Designing a minibinder for an Lrp/AsnC family regulator

The target is an Lrp/AsnC family transcriptional regulator from an Actinomycetes bacterium: MAAPRFDDLDLRIIDALAEDGRRPFTSVAHELGVAEATIRARVARLQRINAIRFVTDVKPHELGLLFAYLGVRLGGREVRAAIDGLCAIPEAVYVIECTGHYDVLVEIVAQDGDDLLRVMQDEVRAVPGVIEVDSFVGLRIAKGTFRYTDLGRAGEPPHR

The starting binder is a 71-residue minibinder: GRLRTYLYVTATFTDKDGVRYLVAYEIPLNPEEDLTPEERRQRRQALELFRAIAERFPNARFSFERVEEES

The target site spans strand residues L66 and I131 to V137, helical residues H61 and G113 to R125, and nearby loops. All structures and outcomes here are model predictions, untested by experiment. Mutations are always in the binder, and each mutant is built from and compared with the incumbent, the best design so far. The starting binder cannot be placed reliably on the target, so its contacts are unknown.

Q: Hypothetically, would V19M/R20M, in the binder's second strand, make it worse or better at binding?

A: Worse, by prediction. The binder still has no reliable placement, so contacts offer no explanation.

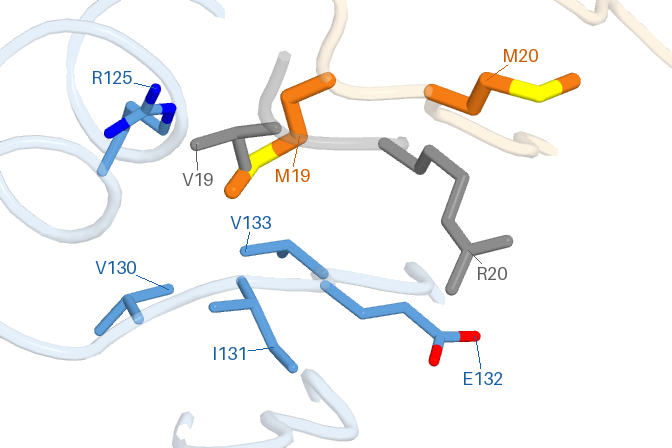
V19M/R20M beside target R125 and V130 to V133, with old side chains gray, new ones orange and target residues blue. In every panel, a dashed line is a polar contact in that particular model; a bond that most other predictions lack is treated as absent in the text.

Q: Could you tell me whether Y21E/E26D, in the same strand, improves predicted affinity?

A: No, predicted affinity drops. Trading an aromatic ring for a charge may remove useful hydrophobic surface, but the pose remains uncertain.

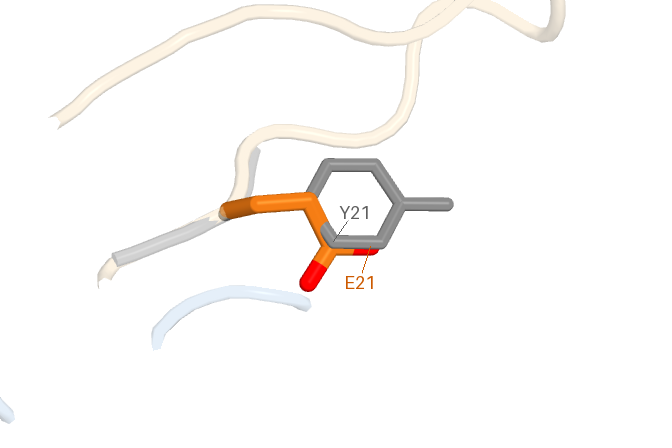
Y21E, with the old binder laid onto the new pose and no target residue close enough to draw.

Q: How would you characterise the outcome of D15L/Q42L, which puts leucines in the first strand and the helix?

A: Predicted binding is impaired. The extra hydrophobic surface brings no definite pose, and the cause is unclear.

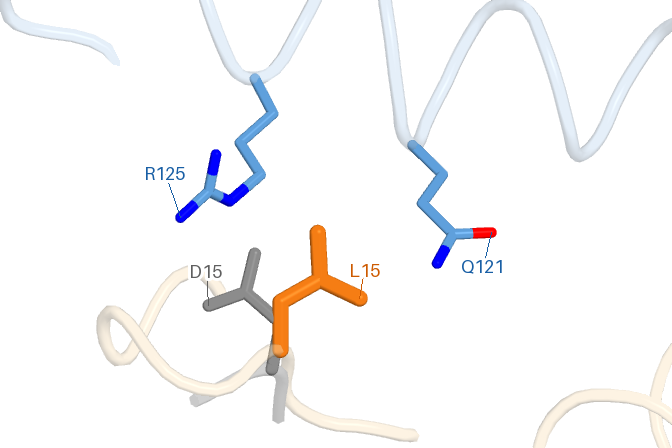
D15L with target Q121 and R125.

Q: True or false: the helix mutant Q45L/I53Y/R56F is predicted to bind less tightly than the incumbent.

A: True, it is expected to bind less tightly. Again there are no dependable contacts to interpret.

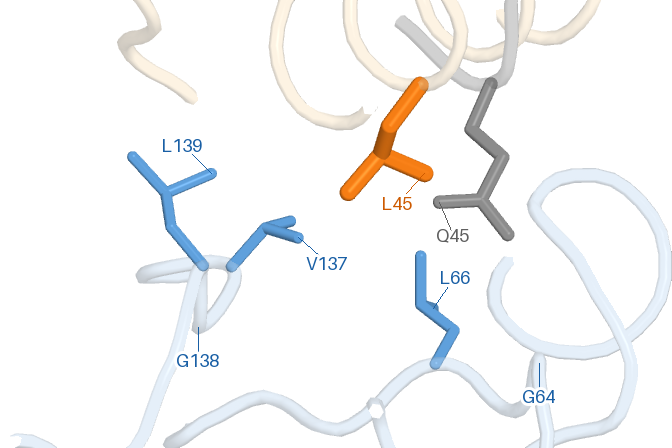
Q45L with target G64, L66 and V137 to L139.

Q: Does V19I/Q45N/E48A, spanning the second strand and the helix, compromise modelled recognition of the target?

A: No, modelled recognition improves, and a credible pose appears. I19 rests against target R125, V130 and I131, N45 meets L66 and D112, and A48 grazes D114. Branched isoleucine may fill its patch well, and losing E48 may ease repulsion from D114, though neither effect is isolated. This mutant becomes the incumbent.

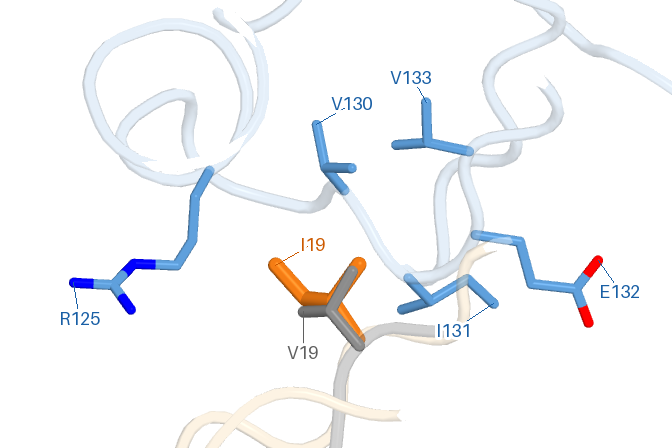
V19I with target R125 and V130 to V133.

Q: Consider Y21W/L22K. Binder Y21 touches target M120, Q121 and V133 and hydrogen-bonds to Q121, while L22 pairs its backbone with V133 and S135 and lies against D134. Hypothetically, is binding worse or better?

A: Better, the model says. W21 gives up the hydrogen bond but extends its contacts to V124 and R125, suggesting that the larger ring fills the space between target helix and strand. K22 keeps leucine's contacts, and binder R56 gains a salt bridge to target D122. Both mutations carry forward.

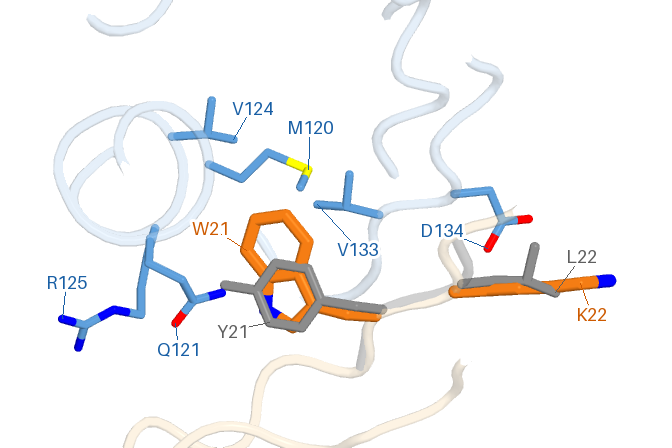
Y21W/L22K with target M120, Q121, V124, R125, V133 and D134.

Q: In the first strand, F13 brushes target Q121, and in the helix A52 brushes D114 and L117. Could you tell me whether F13M/A52P improves predicted affinity?

A: No, predicted affinity drops. P52 sits against L117, but M13 makes no lasting contact, and binder V23, Q42 and R56 lose packing. Proline lacks the backbone NH that a helix needs, so distortion is plausible. The incumbent stays.

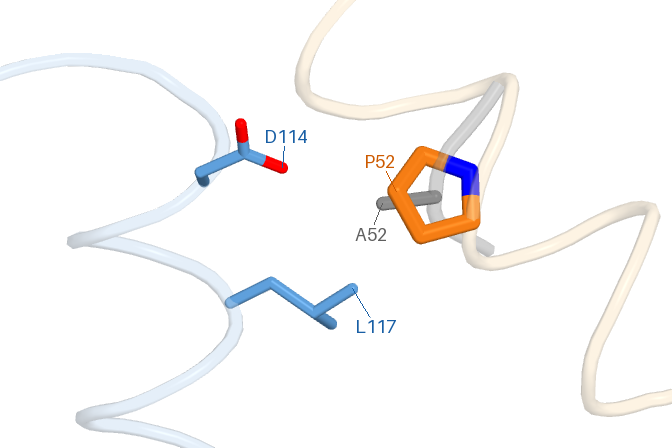
A52P with target D114 and L117.

Q: K22 pairs with the target strand and touches D134, while helix residue Q42 leans on target L139. How would you characterise K22R/Q42S?

A: Predicted binding is essentially unchanged. R22 adds a salt bridge to D134, but the shorter S42 hardly reaches L139, and the R56 bridge to D122 disappears. Gains and losses may cancel, and neither mutation is kept.

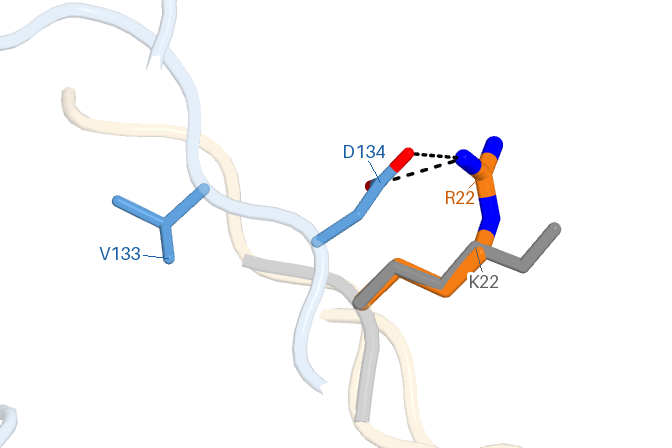
K22R with target V133 and D134.

Q: In the second strand, A24 shares a backbone hydrogen bond with target S135, and Y25 contacts L66, V137 and L139. True or false: A24Y/Y25K is predicted to bind less tightly than the incumbent.

A: True, and the predicted loss is large, leaving no trustworthy pose. Tyrosine may crowd the strand pairing, or lysine may sit badly on the hydrophobic patch. The incumbent stands.

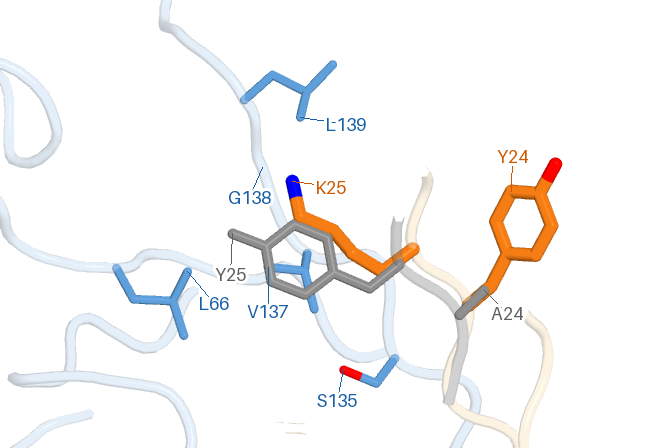
A24Y/Y25K with target L66, S135 and V137 to L139.

Q: W21 touches target M120, Q121, V124, R125 and V133, and K22 pairs with the strand beside D134. Does W21M/K22S compromise modelled recognition?

A: Yes, modelled recognition is compromised. S22 keeps the backbone pairing and hydrogen-bonds to D134, but M21 retains only M120. Losing the broad ring is the likelier cause, so the incumbent remains.

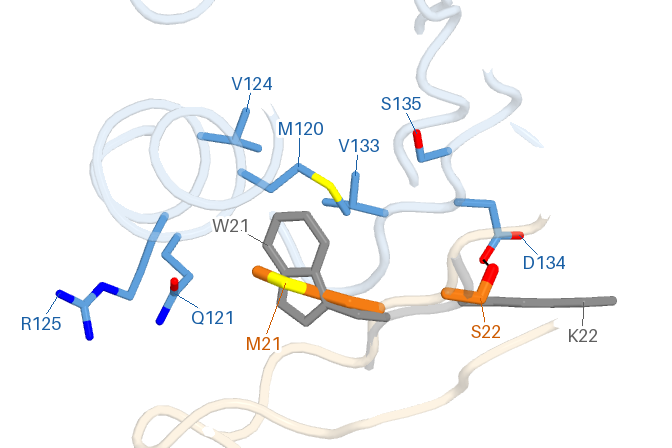
W21M/K22S with target M120, Q121, V124, R125 and V133 to S135.

Q: Loop residue K16 sits near the similarly charged target R125, V23 touches M120 and S135, and A24 pairs with S135. Hypothetically, would K16E/V23D/A24N make binding worse or better?

A: Better, by prediction. E16 forms a salt bridge with R125, as does binder D15. D23 hydrogen-bonds to S135, while N24 extends the backbone pairing to V137, bonds to the S135 backbone and lies against F136. Charge matching and longer pairing probably outweigh some lost packing by binder Y25, L49 and R56. All three mutations join the incumbent.

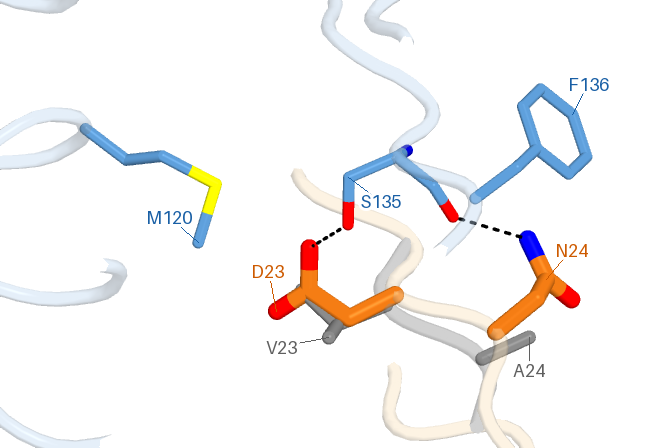
V23D/A24N with target M120, S135 and F136.

Q: D23 hydrogen-bonds to target S135, while helix residues A48 and A52 touch G113 and L117 respectively. Could you tell me whether D23Y/A48F/A52R improves predicted affinity?

A: No, predicted affinity drops. Y23 reaches L117, M120 and Q121, F48 skims D114, and R52 forms a salt bridge with D114. However, binder N24 loses its backbone pairing with S135 and its contact with F136. The added bulk may push the strand out of position. The incumbent stays.

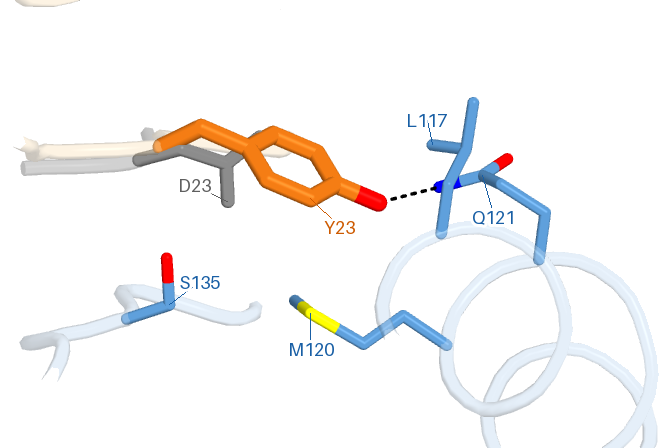
D23Y with target L117, M120, Q121 and S135.

Q: W21 lies between the target's helix and strand, and loop residue F57 rests on target Q121. How would you characterise W21F/F57W?

A: Predicted binding is severely impaired, and the pose becomes unreliable. Phenylalanine may underfill the space at 21, but tyrosine and methionine there both allowed a pose, so crowding by W57 may also matter. Neither is kept.

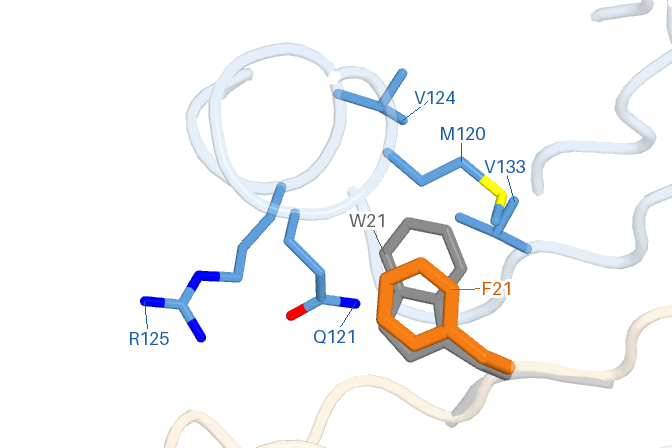
W21F with target M120, Q121, V124, R125 and V133.

Q: F13 lightly touches target Q121, and the terminal S71 has no lasting target contact. True or false: F13Y/S71Q is predicted to bind less tightly than the incumbent.

A: False; it is predicted to bind more tightly. Y13 only grazes L117 and Q121, Q71 makes no stable contact, and binder R41 gains a hydrogen bond to the backbone of target H61. These small shifts do not clearly explain the gain. Both mutations carry forward.

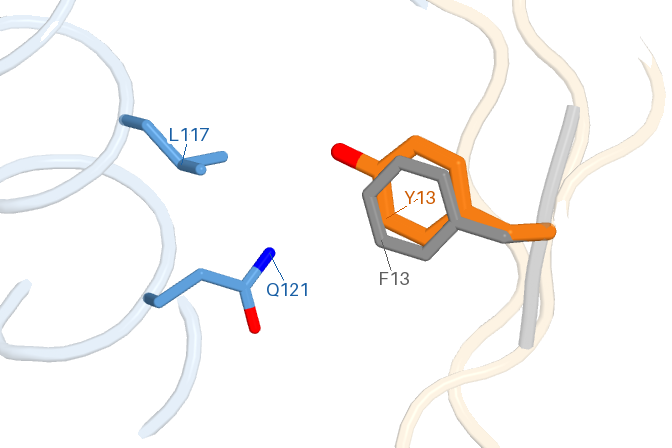
F13Y with target L117 and Q121.

Q: Y25 rests on target V137, E26 brushes L139, and E70, in the third strand, has no regular target contact. Does Y25F/E26A/E70L compromise modelled recognition?

A: No, modelled recognition is about the same. Each replacement keeps its predecessor's contact pattern, suggesting that the hydroxyl at 25 and the two charges matter little. The incumbent is retained.

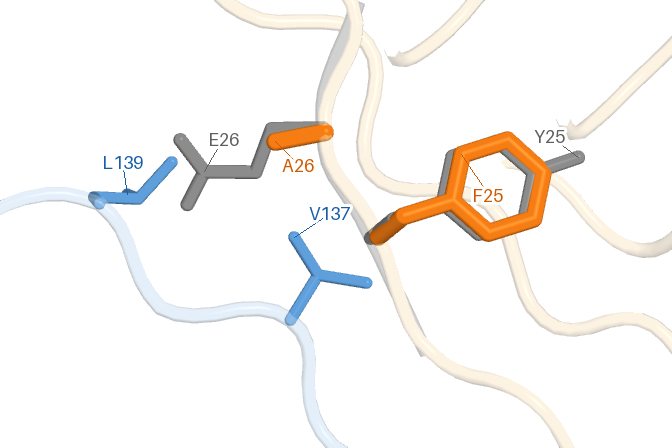
Y25F/E26A with target V137 and L139.

Q: Neither P28, in the second strand, nor N59, in a loop, consistently touches the target. Hypothetically, would P28L/N59D make binding worse or better?

A: Neither, by prediction. The replacements also make no stable contact, which probably explains the lack of effect. They are not kept.

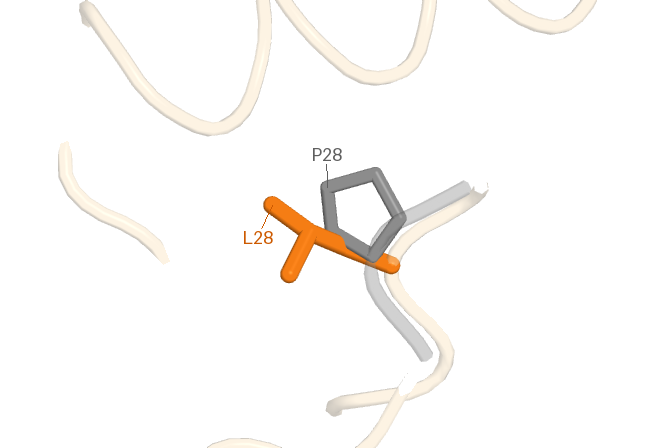
P28L, with no target residue close enough to draw.

The best design overall carries F13Y/K16E/V19I/Y21W/L22K/V23D/A24N/Q45N/E48A/S71Q. It has a confident modelled interface and is predicted to bind far better than the start: GRLRTYLYVTATYTDEDGIRWKDNYEIPLNPEEDLTPEERRQRRNALALFRAIAERFPNARFSFERVEEEQ

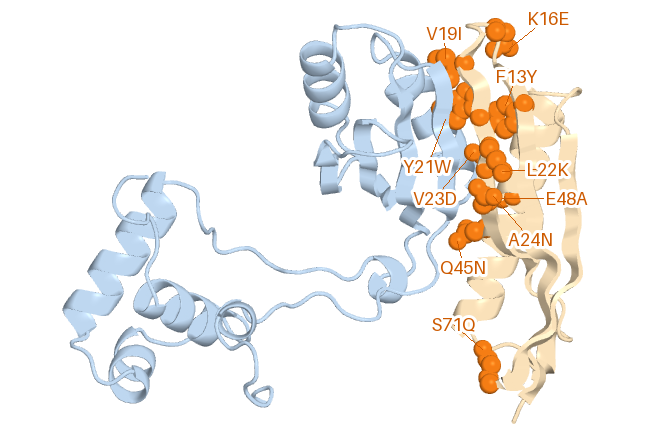
The final complex, with the target pale blue, the binder pale orange and side chains that differ from the start as orange spheres.

The predictions favor a binder that extends the target's sheet, with binder positions 20, 22 and 24 pairing along target I131, V133, S135 and V137. On that strand they favor isoleucine at 19, tryptophan at 21 spanning the M120 to R125 surface and V133, compact polar residues at 23 and 24, and an aromatic ring at 25 against V137. Position 22 keeps its pairing with varied side chains.

Around the strand, the models favor acidic residues at binder 15 to 17 facing target R125, and R20 facing E132. The binder's helix adds R41 at the H61 backbone, N45 against L66 and D112, and nonpolar L49, A52 and I53 over G113 and L117, followed by F57 on Q121.

Most mutations were tried in groups, so the cautions are tentative. The predictions argue against shrinking W21, adding bulk at 23, 24, 48, 52 or 57, charging position 25, or putting proline in the helix. A new salt bridge seems a poor trade for lost strand pairing.